Editing a minibinder against the DMAP1-binding domain of DNMT1

The target is the DMAP1-binding domain of human DNA (cytosine-5)-methyltransferase 1.

Target sequence: PAISLPDDVRRRLKDLERDSLTEKECVKEKLNLLHEFLQTEIKNQLCDLETKLRKEELSEEGYLAKVKSLLNKDLSLENGAHAYNREVNGRLEN

Starting binder: GEEEEMEPYIVELILVDKNNPDAPYIIISKEMTKLMAILYAMLIAKYAAEILPLIEKEGYSLILSVAKKGGEPMITDLKDKEKMKKILKKLLN

Here is the predicted structure of the unmutated complex.
């Protein structure tokens, strides 16, 4: 399903359009606000993943493989049926 | 030896005025780990449909650039969802 920005972030972005900023300043402020939001979301996801690492005692390679699996679910909604076993065959042999 | 996975990536969000494409305006330029670069690009891709209408103005493009430090950057306009997916797949590989 589509991911929406939180209502408070959307409201703040719209409030920036009503300020008397120049167009370039308005875009810059919107991008700064979005960057702040993205950094917070990244910290939350890293904290969540770090907790899973501690519980499951995964190596970083195992952790990255788990992140890869979760991302394939998110990315493949439109194209994902065709990303079958090519990523598995050649890369897991050590 | 625990630092071998600290190969830094450089992730940038770049605002380009189509009337002045030779002088891109770098909004964000940040050195981060590979994992952070994947998460950053993933979140930008997830929220692109919400971000672009709020930021997009006539004559502007918003560009994501992801590069392994010292390597060639992978660059895409946030409007190009297929190229965003290809970048994420390359990062996961």
């Amino acid at each position: 399903p589509a991911i929406s920005l939180p209502d408070d972030v959307r409201r703040r972005l719209k409030d920036l359009e009503r300020d008397s900023l120049t167009e370039k300043e308005c875009v810059k402020e919107k991008l700064n606000l979005l960057h702040e939001f993205l950094q917070t979301e990244i910290k939350n996801q890293l904290c969540d993943l770090e907790t899973k690492l501690r519980k499951e005692e995964l190596s970083e390679e195992g952790y990255l493989a788990k992140v890869k699996s979760l991302l394939n679910k998110d990315l493949s909604l439109e194209n994902g049926a065709h990303a079958y076993n090519r990523e598995v065959n050649g890369r897991l042999e050590n | 030896g625990e630092e071998e996975e600290m190969e830094p990536y450089i992730v940038e969000l770049i605002l380009v005025d189509k009337n002045n494409p030779d002088a891109p305006y770098i909004i964000i330029s940040k050195e981060m780990t590979k994992l952070m670069a994947i998460l950053y690009a993933m979140l930008i891709a997830k929220y692109a449909a919400e971000i672009l209408p709020l930021i997009e103005k006539e004559g502007y493009s918003l560009i994501l650039s992801v590069a392994k430090k010292g390597g060639e950057p992978m660059i895409t306009d946030l409007k190009d969802k297929e190229k965003m997916k290809k970048i994420l797949k390359k990062l996961l590989n």

All structures here are computed rather than measured, as is every judgment of whether an edit strengthens, weakens or preserves binding.

Trial 1 changes the binder by L92Y, placing an aromatic ring in helix 3. The starting design, our reference, has no reliable docked position, so the leucine's contacts are unknown. No net effect on binding is predicted. The variant's placement is also uncertain, and the edit is dropped.

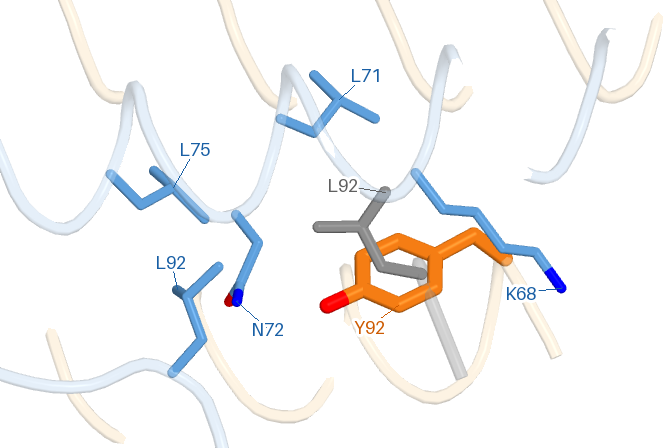
Binder edit L92Y with target K68, L71, N72, L75 and L92, showing the old side chain in gray, the new one in orange and target residues in blue. In every panel, a dashed line is a polar contact in that particular model; a bond that most other predictions lack is treated as absent in the text.

Trial 2 gives the same leucine a negative charge with L92E. For this variant, predicted binding stays about the same. The model still cannot place the binder, and the reference stands.

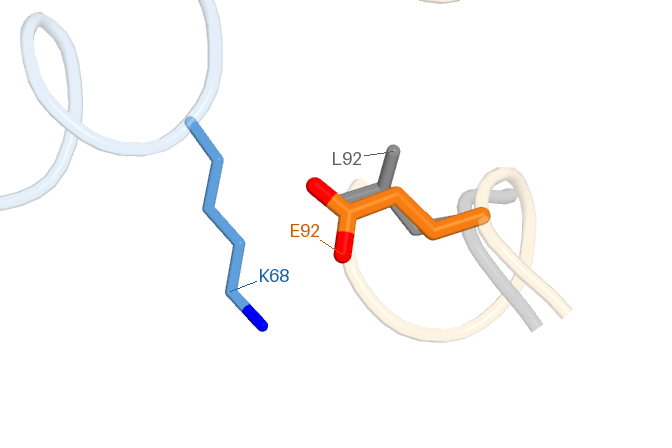
L92E beside target K68, with the old binder laid onto the new pose.

Trial 3 puts a positive charge there with L92K. The calculation suggests essentially unchanged binding, so leucine stays. Without a settled interface, this side chain may have little to act on.

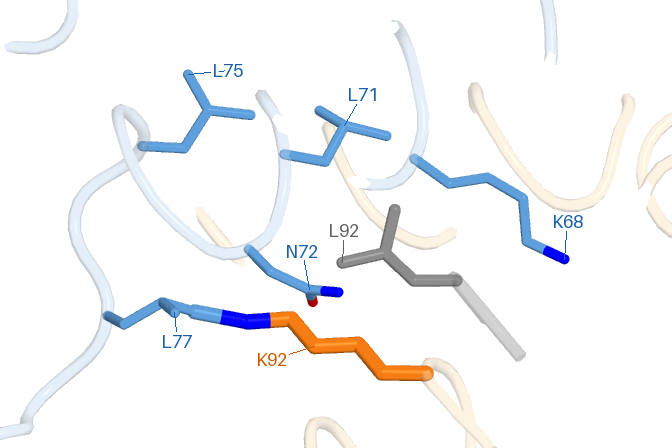
L92K with target K68, L71, N72, L75 and L77.

Trial 4 pairs I28Y in strand 2 with K85P in helix 3, neither position having known contacts. The expected effect on affinity is negligible. Tyrosine generally suits strands and proline strains helices, but no dependable complex emerges in which to judge either. Neither is kept.

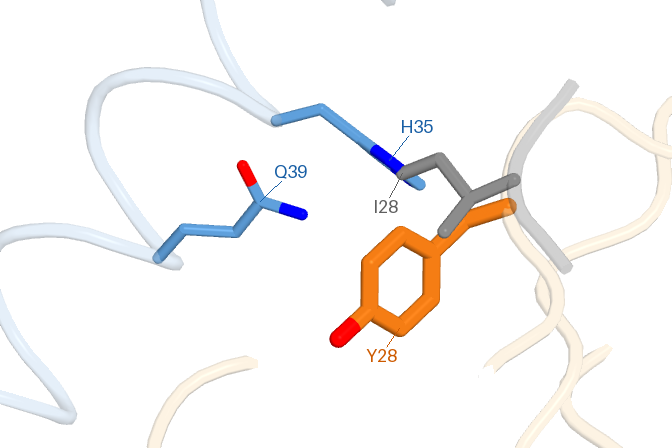
I28Y with target H35 and Q39.

Trial 5 combines L43N and K46A, removing a hydrophobic side chain and a charge from helix 2, with their partners again unknown. The calculations indicate that the pair is roughly neutral toward complex formation. Docking remains unresolved, and both are dropped.

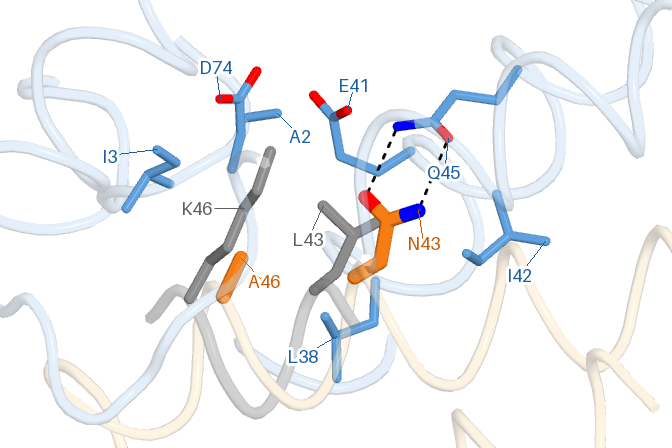
L43N and K46A with target residues including I3, L38, I42 and D74.

Trial 6 alters the binder by L54K, replacing a leucine of undetermined contacts farther along helix 2. Little change in predicted binding follows. The lysine has no trustworthy contacts either, and the reference holds.

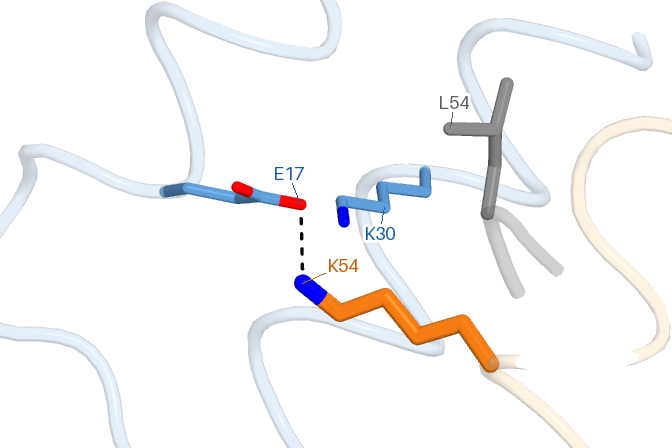
L54K with target E17 and K30, the old binder overlaid on the new pose.

Trial 7 gives that leucine the opposite charge with L54E. Modelled binding persists much as before, and the edit is set aside. Neither charge here is enough to settle the binder on the target.

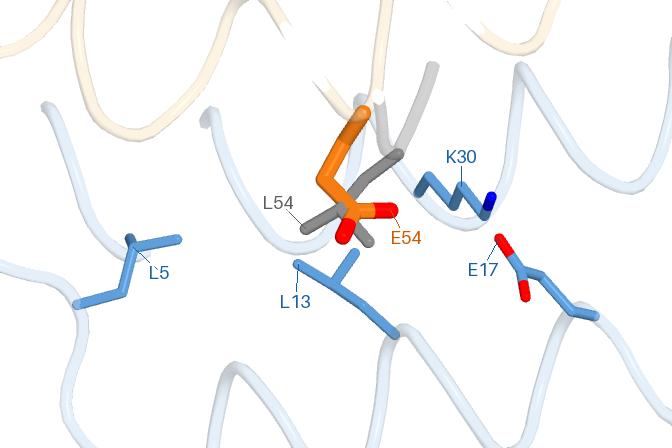
L54E with target L5, L13, E17 and K30.

Trial 8 reverses a charge in strand 2 with K30E, where the lysine has no assignable partners. The calculation suggests far better binding, and this variant becomes the reference. The binder now docks in a defined way, with its E30 resting against target H35 and hydrogen bonding to target H35 and Q39. A carboxylate can accept hydrogen bonds from both, whereas lysine's side chain only donates them, which probably explains the difference.

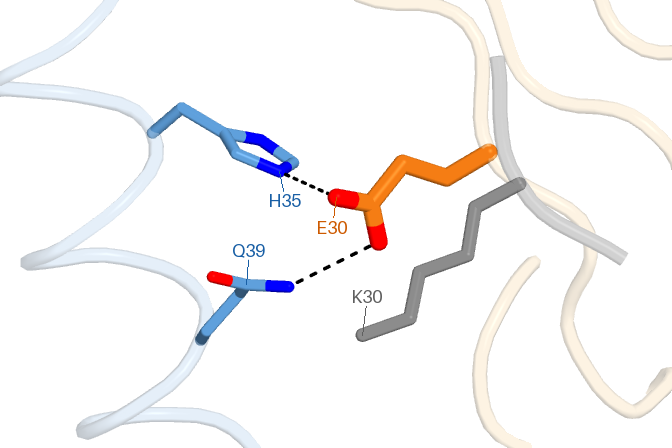
K30E with target H35 and Q39.

Trial 9 makes Y47Q in helix 2, where the tyrosine lies against target I3, S4, L5, F37 and L38. The expected effect on affinity is strongly detrimental, and tyrosine stays. With glutamine, the model loses its defined placement of the binder. The broad ring likely anchors this mostly hydrophobic patch in a way that a flexible, polar side chain cannot.

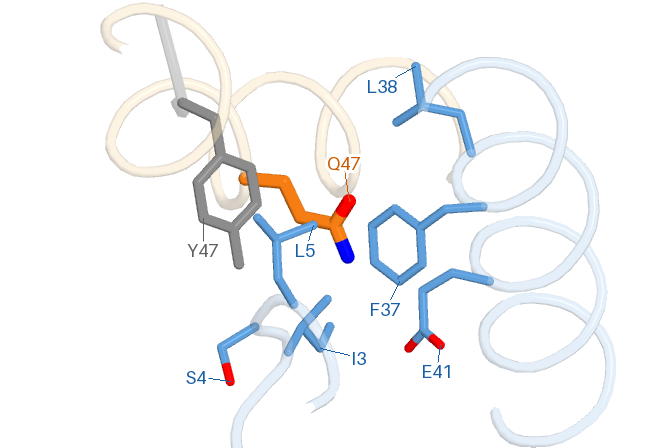
Y47Q with target I3, S4, L5, F37, L38 and E41.

Trial 10 repeats L92Y on the current reference. Here the leucine touches target K68, L71 and N72, and its backbone hydrogen bonds to K68. The calculations indicate that the edit disfavors complex formation, so it is dropped. Tyrosine still touches target K68 and L71 and reaches L77 and A83, with a backbone hydrogen bond to A83, but loses N72 and the bond to K68. Elsewhere, polar links form to target Y84 and R86, while binder I27 leaves target K28 and binder L35 leaves target L46. The bulkier ring may rearrange the interface at a cost the new contacts do not repay.

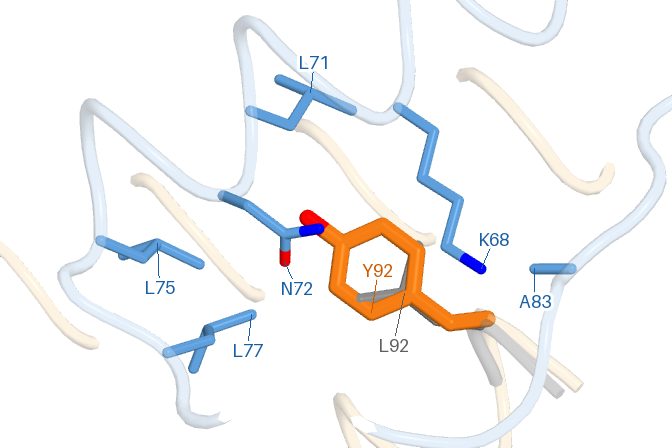
L92Y with target K68, L71, N72, L75, L77 and A83, the old binder overlaid on the new pose.

Trial 11 combines M42S and K46I in helix 2. The methionine sits against target L71, and the lysine forms a salt bridge with target D74. What follows for predicted binding is impairment, and neither edit is kept. Serine still touches target L71 and isoleucine meets target I3 and D74, but the salt bridge is gone. Among other shifts, binder E30 loses its hydrogen bond to target H35. The missing charge or serine's smaller surface could be responsible, and this trial cannot separate them.

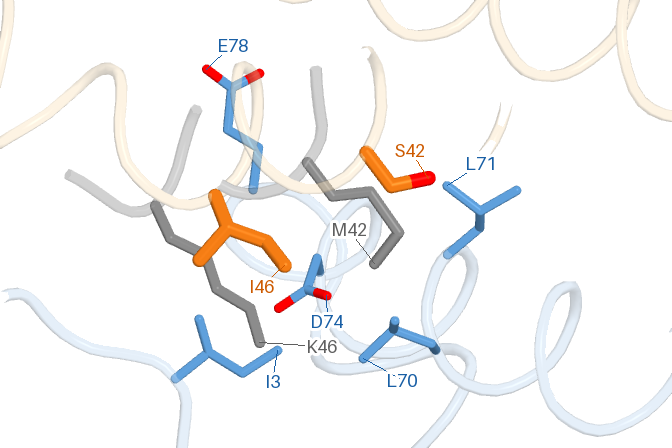
K46I and M42S with target I3, L70, L71, D74 and E78.

Trial 12 pairs E2L in helix 1 with E58D in helix 2. Neither glutamate makes lasting contact with the target. For this variant, predicted binding improves slightly, and both edits enter the reference. Binder L2 lies against target E60 and L64, while binder D58 touches target V27 and E23, despite sharing E23's negative charge. Binder L92 loses touch with target K68. The added hydrophobic contact may outweigh these costs, but neither edit can take the credit alone.

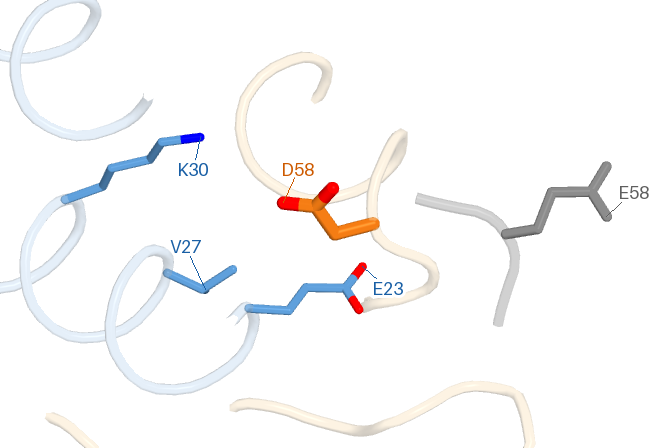
E58D with target E23, V27 and K30, the old binder overlaid on the new pose.

Trial 13 combines L43N and L92K. Binder L43 contacts target L38, E41 and I42, and binder L92 contacts target L71 and N72. The calculation suggests about the same binding, so the reference stands. Asparagine keeps target L38 and hydrogen bonds to Q45. Lysine keeps target N72, hydrogen bonds to the backbone of L71 and forms a salt bridge with E78. The new polar bonds may offset lost hydrophobic packing, or one edit may mask the other.

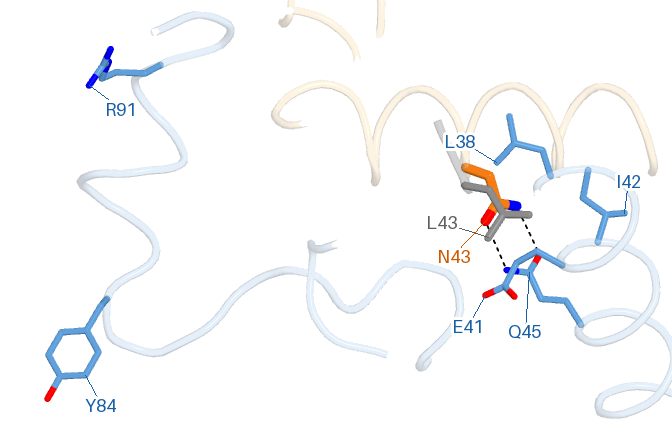
L43N with target L38, E41, I42, Q45, Y84 and R91.

Trial 14 shortens the strand 2 acid by one carbon with E30D. In the current reference, the glutamate touches target H35 but hydrogen bonds only to Q39. The expected effect on affinity is beneficial, and the variant becomes the reference. Aspartate hydrogen bonds to both. Nearby, binder L13 and L15 gain contact with target L31, and binder I26 with target K24, while binder Y25 and I27 lose contacts. The shorter, less flexible acid plausibly holds its partners better and reseats the sheet.

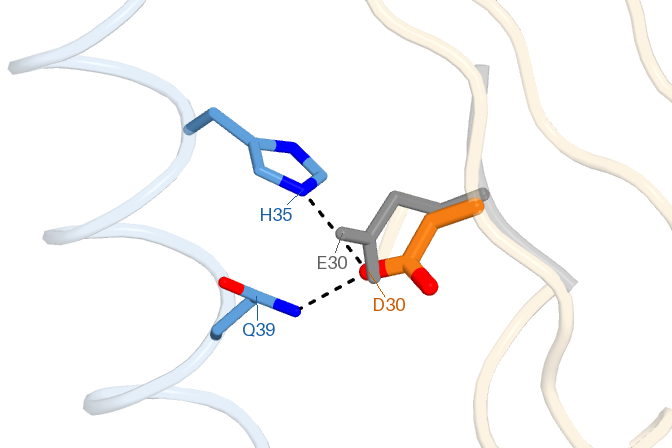
E30D with target H35 and Q39.

Trial 15 makes L43F, enlarging the helix 2 leucine that touches target L38, E41 and I42. The calculations indicate that the edit is about neutral toward complex formation, and it is not kept. Phenylalanine retains target E41 and I42 and trades L38 for Q45, so the extra bulk seems to move the packing without improving it.

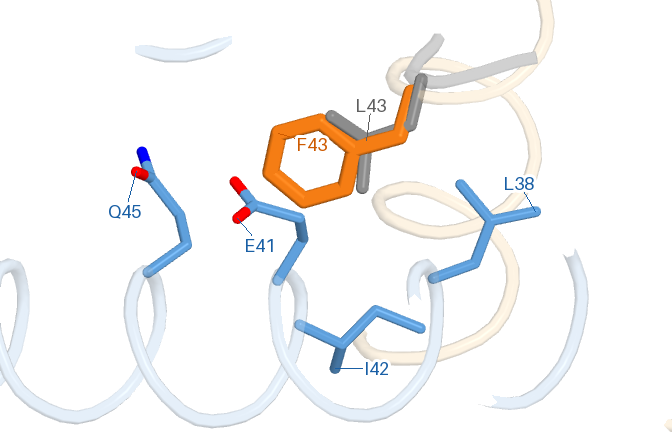
L43F with target L38, E41, I42 and Q45.

The best design overall comes from trial 14. It differs from the start by E2L, K30D and E58D and is predicted to bind far better, with moderate confidence in the modelled interface.

Final binder: GLEEEMEPYIVELILVDKNNPDAPYIIISDEMTKLMAILYAMLIAKYAAEILPLIEKDGYSLILSVAKKGGEPMITDLKDKEKMKKILKKLLN

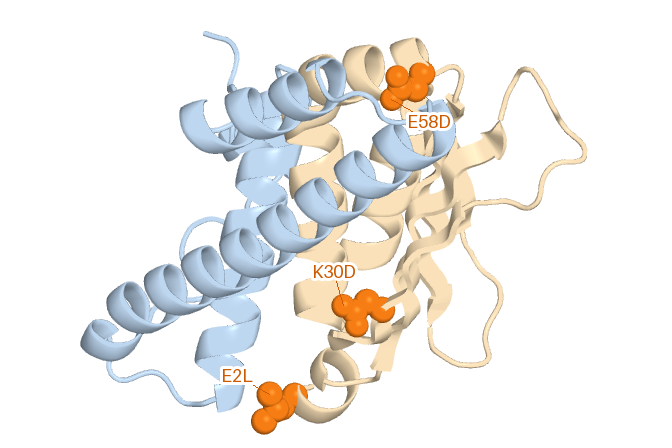
The whole final complex, with the target in pale blue, the binder in pale orange and side chains that differ from the start as orange spheres.

The predictions most clearly favor two features in a binder for this target. One is an acid at binder position 30, preferably aspartate, to hydrogen bond with target H35 and Q39. The other is a large ring at position 47, here tyrosine, covering target I3, L5 and F37.

Around these, the modelled interface is largely hydrophobic. Binder L13, L15 and I28 cover target L31, binder L39, Y40 and L43 gather around target I42, and binder L88 and L92 meet target L75. Binder E50, K57 and D58 add salt bridges to target R10, E17 and K30, respectively, though most of these supporting positions are untested. Leucine at position 2 with aspartate at 58 gives a slight predicted gain, and position 43 tolerates phenylalanine.

The predictions argue against lysine at binder position 30, glutamine at 47, tyrosine at 92 once the binder is docked, and the combination of serine at 42 with isoleucine at 46.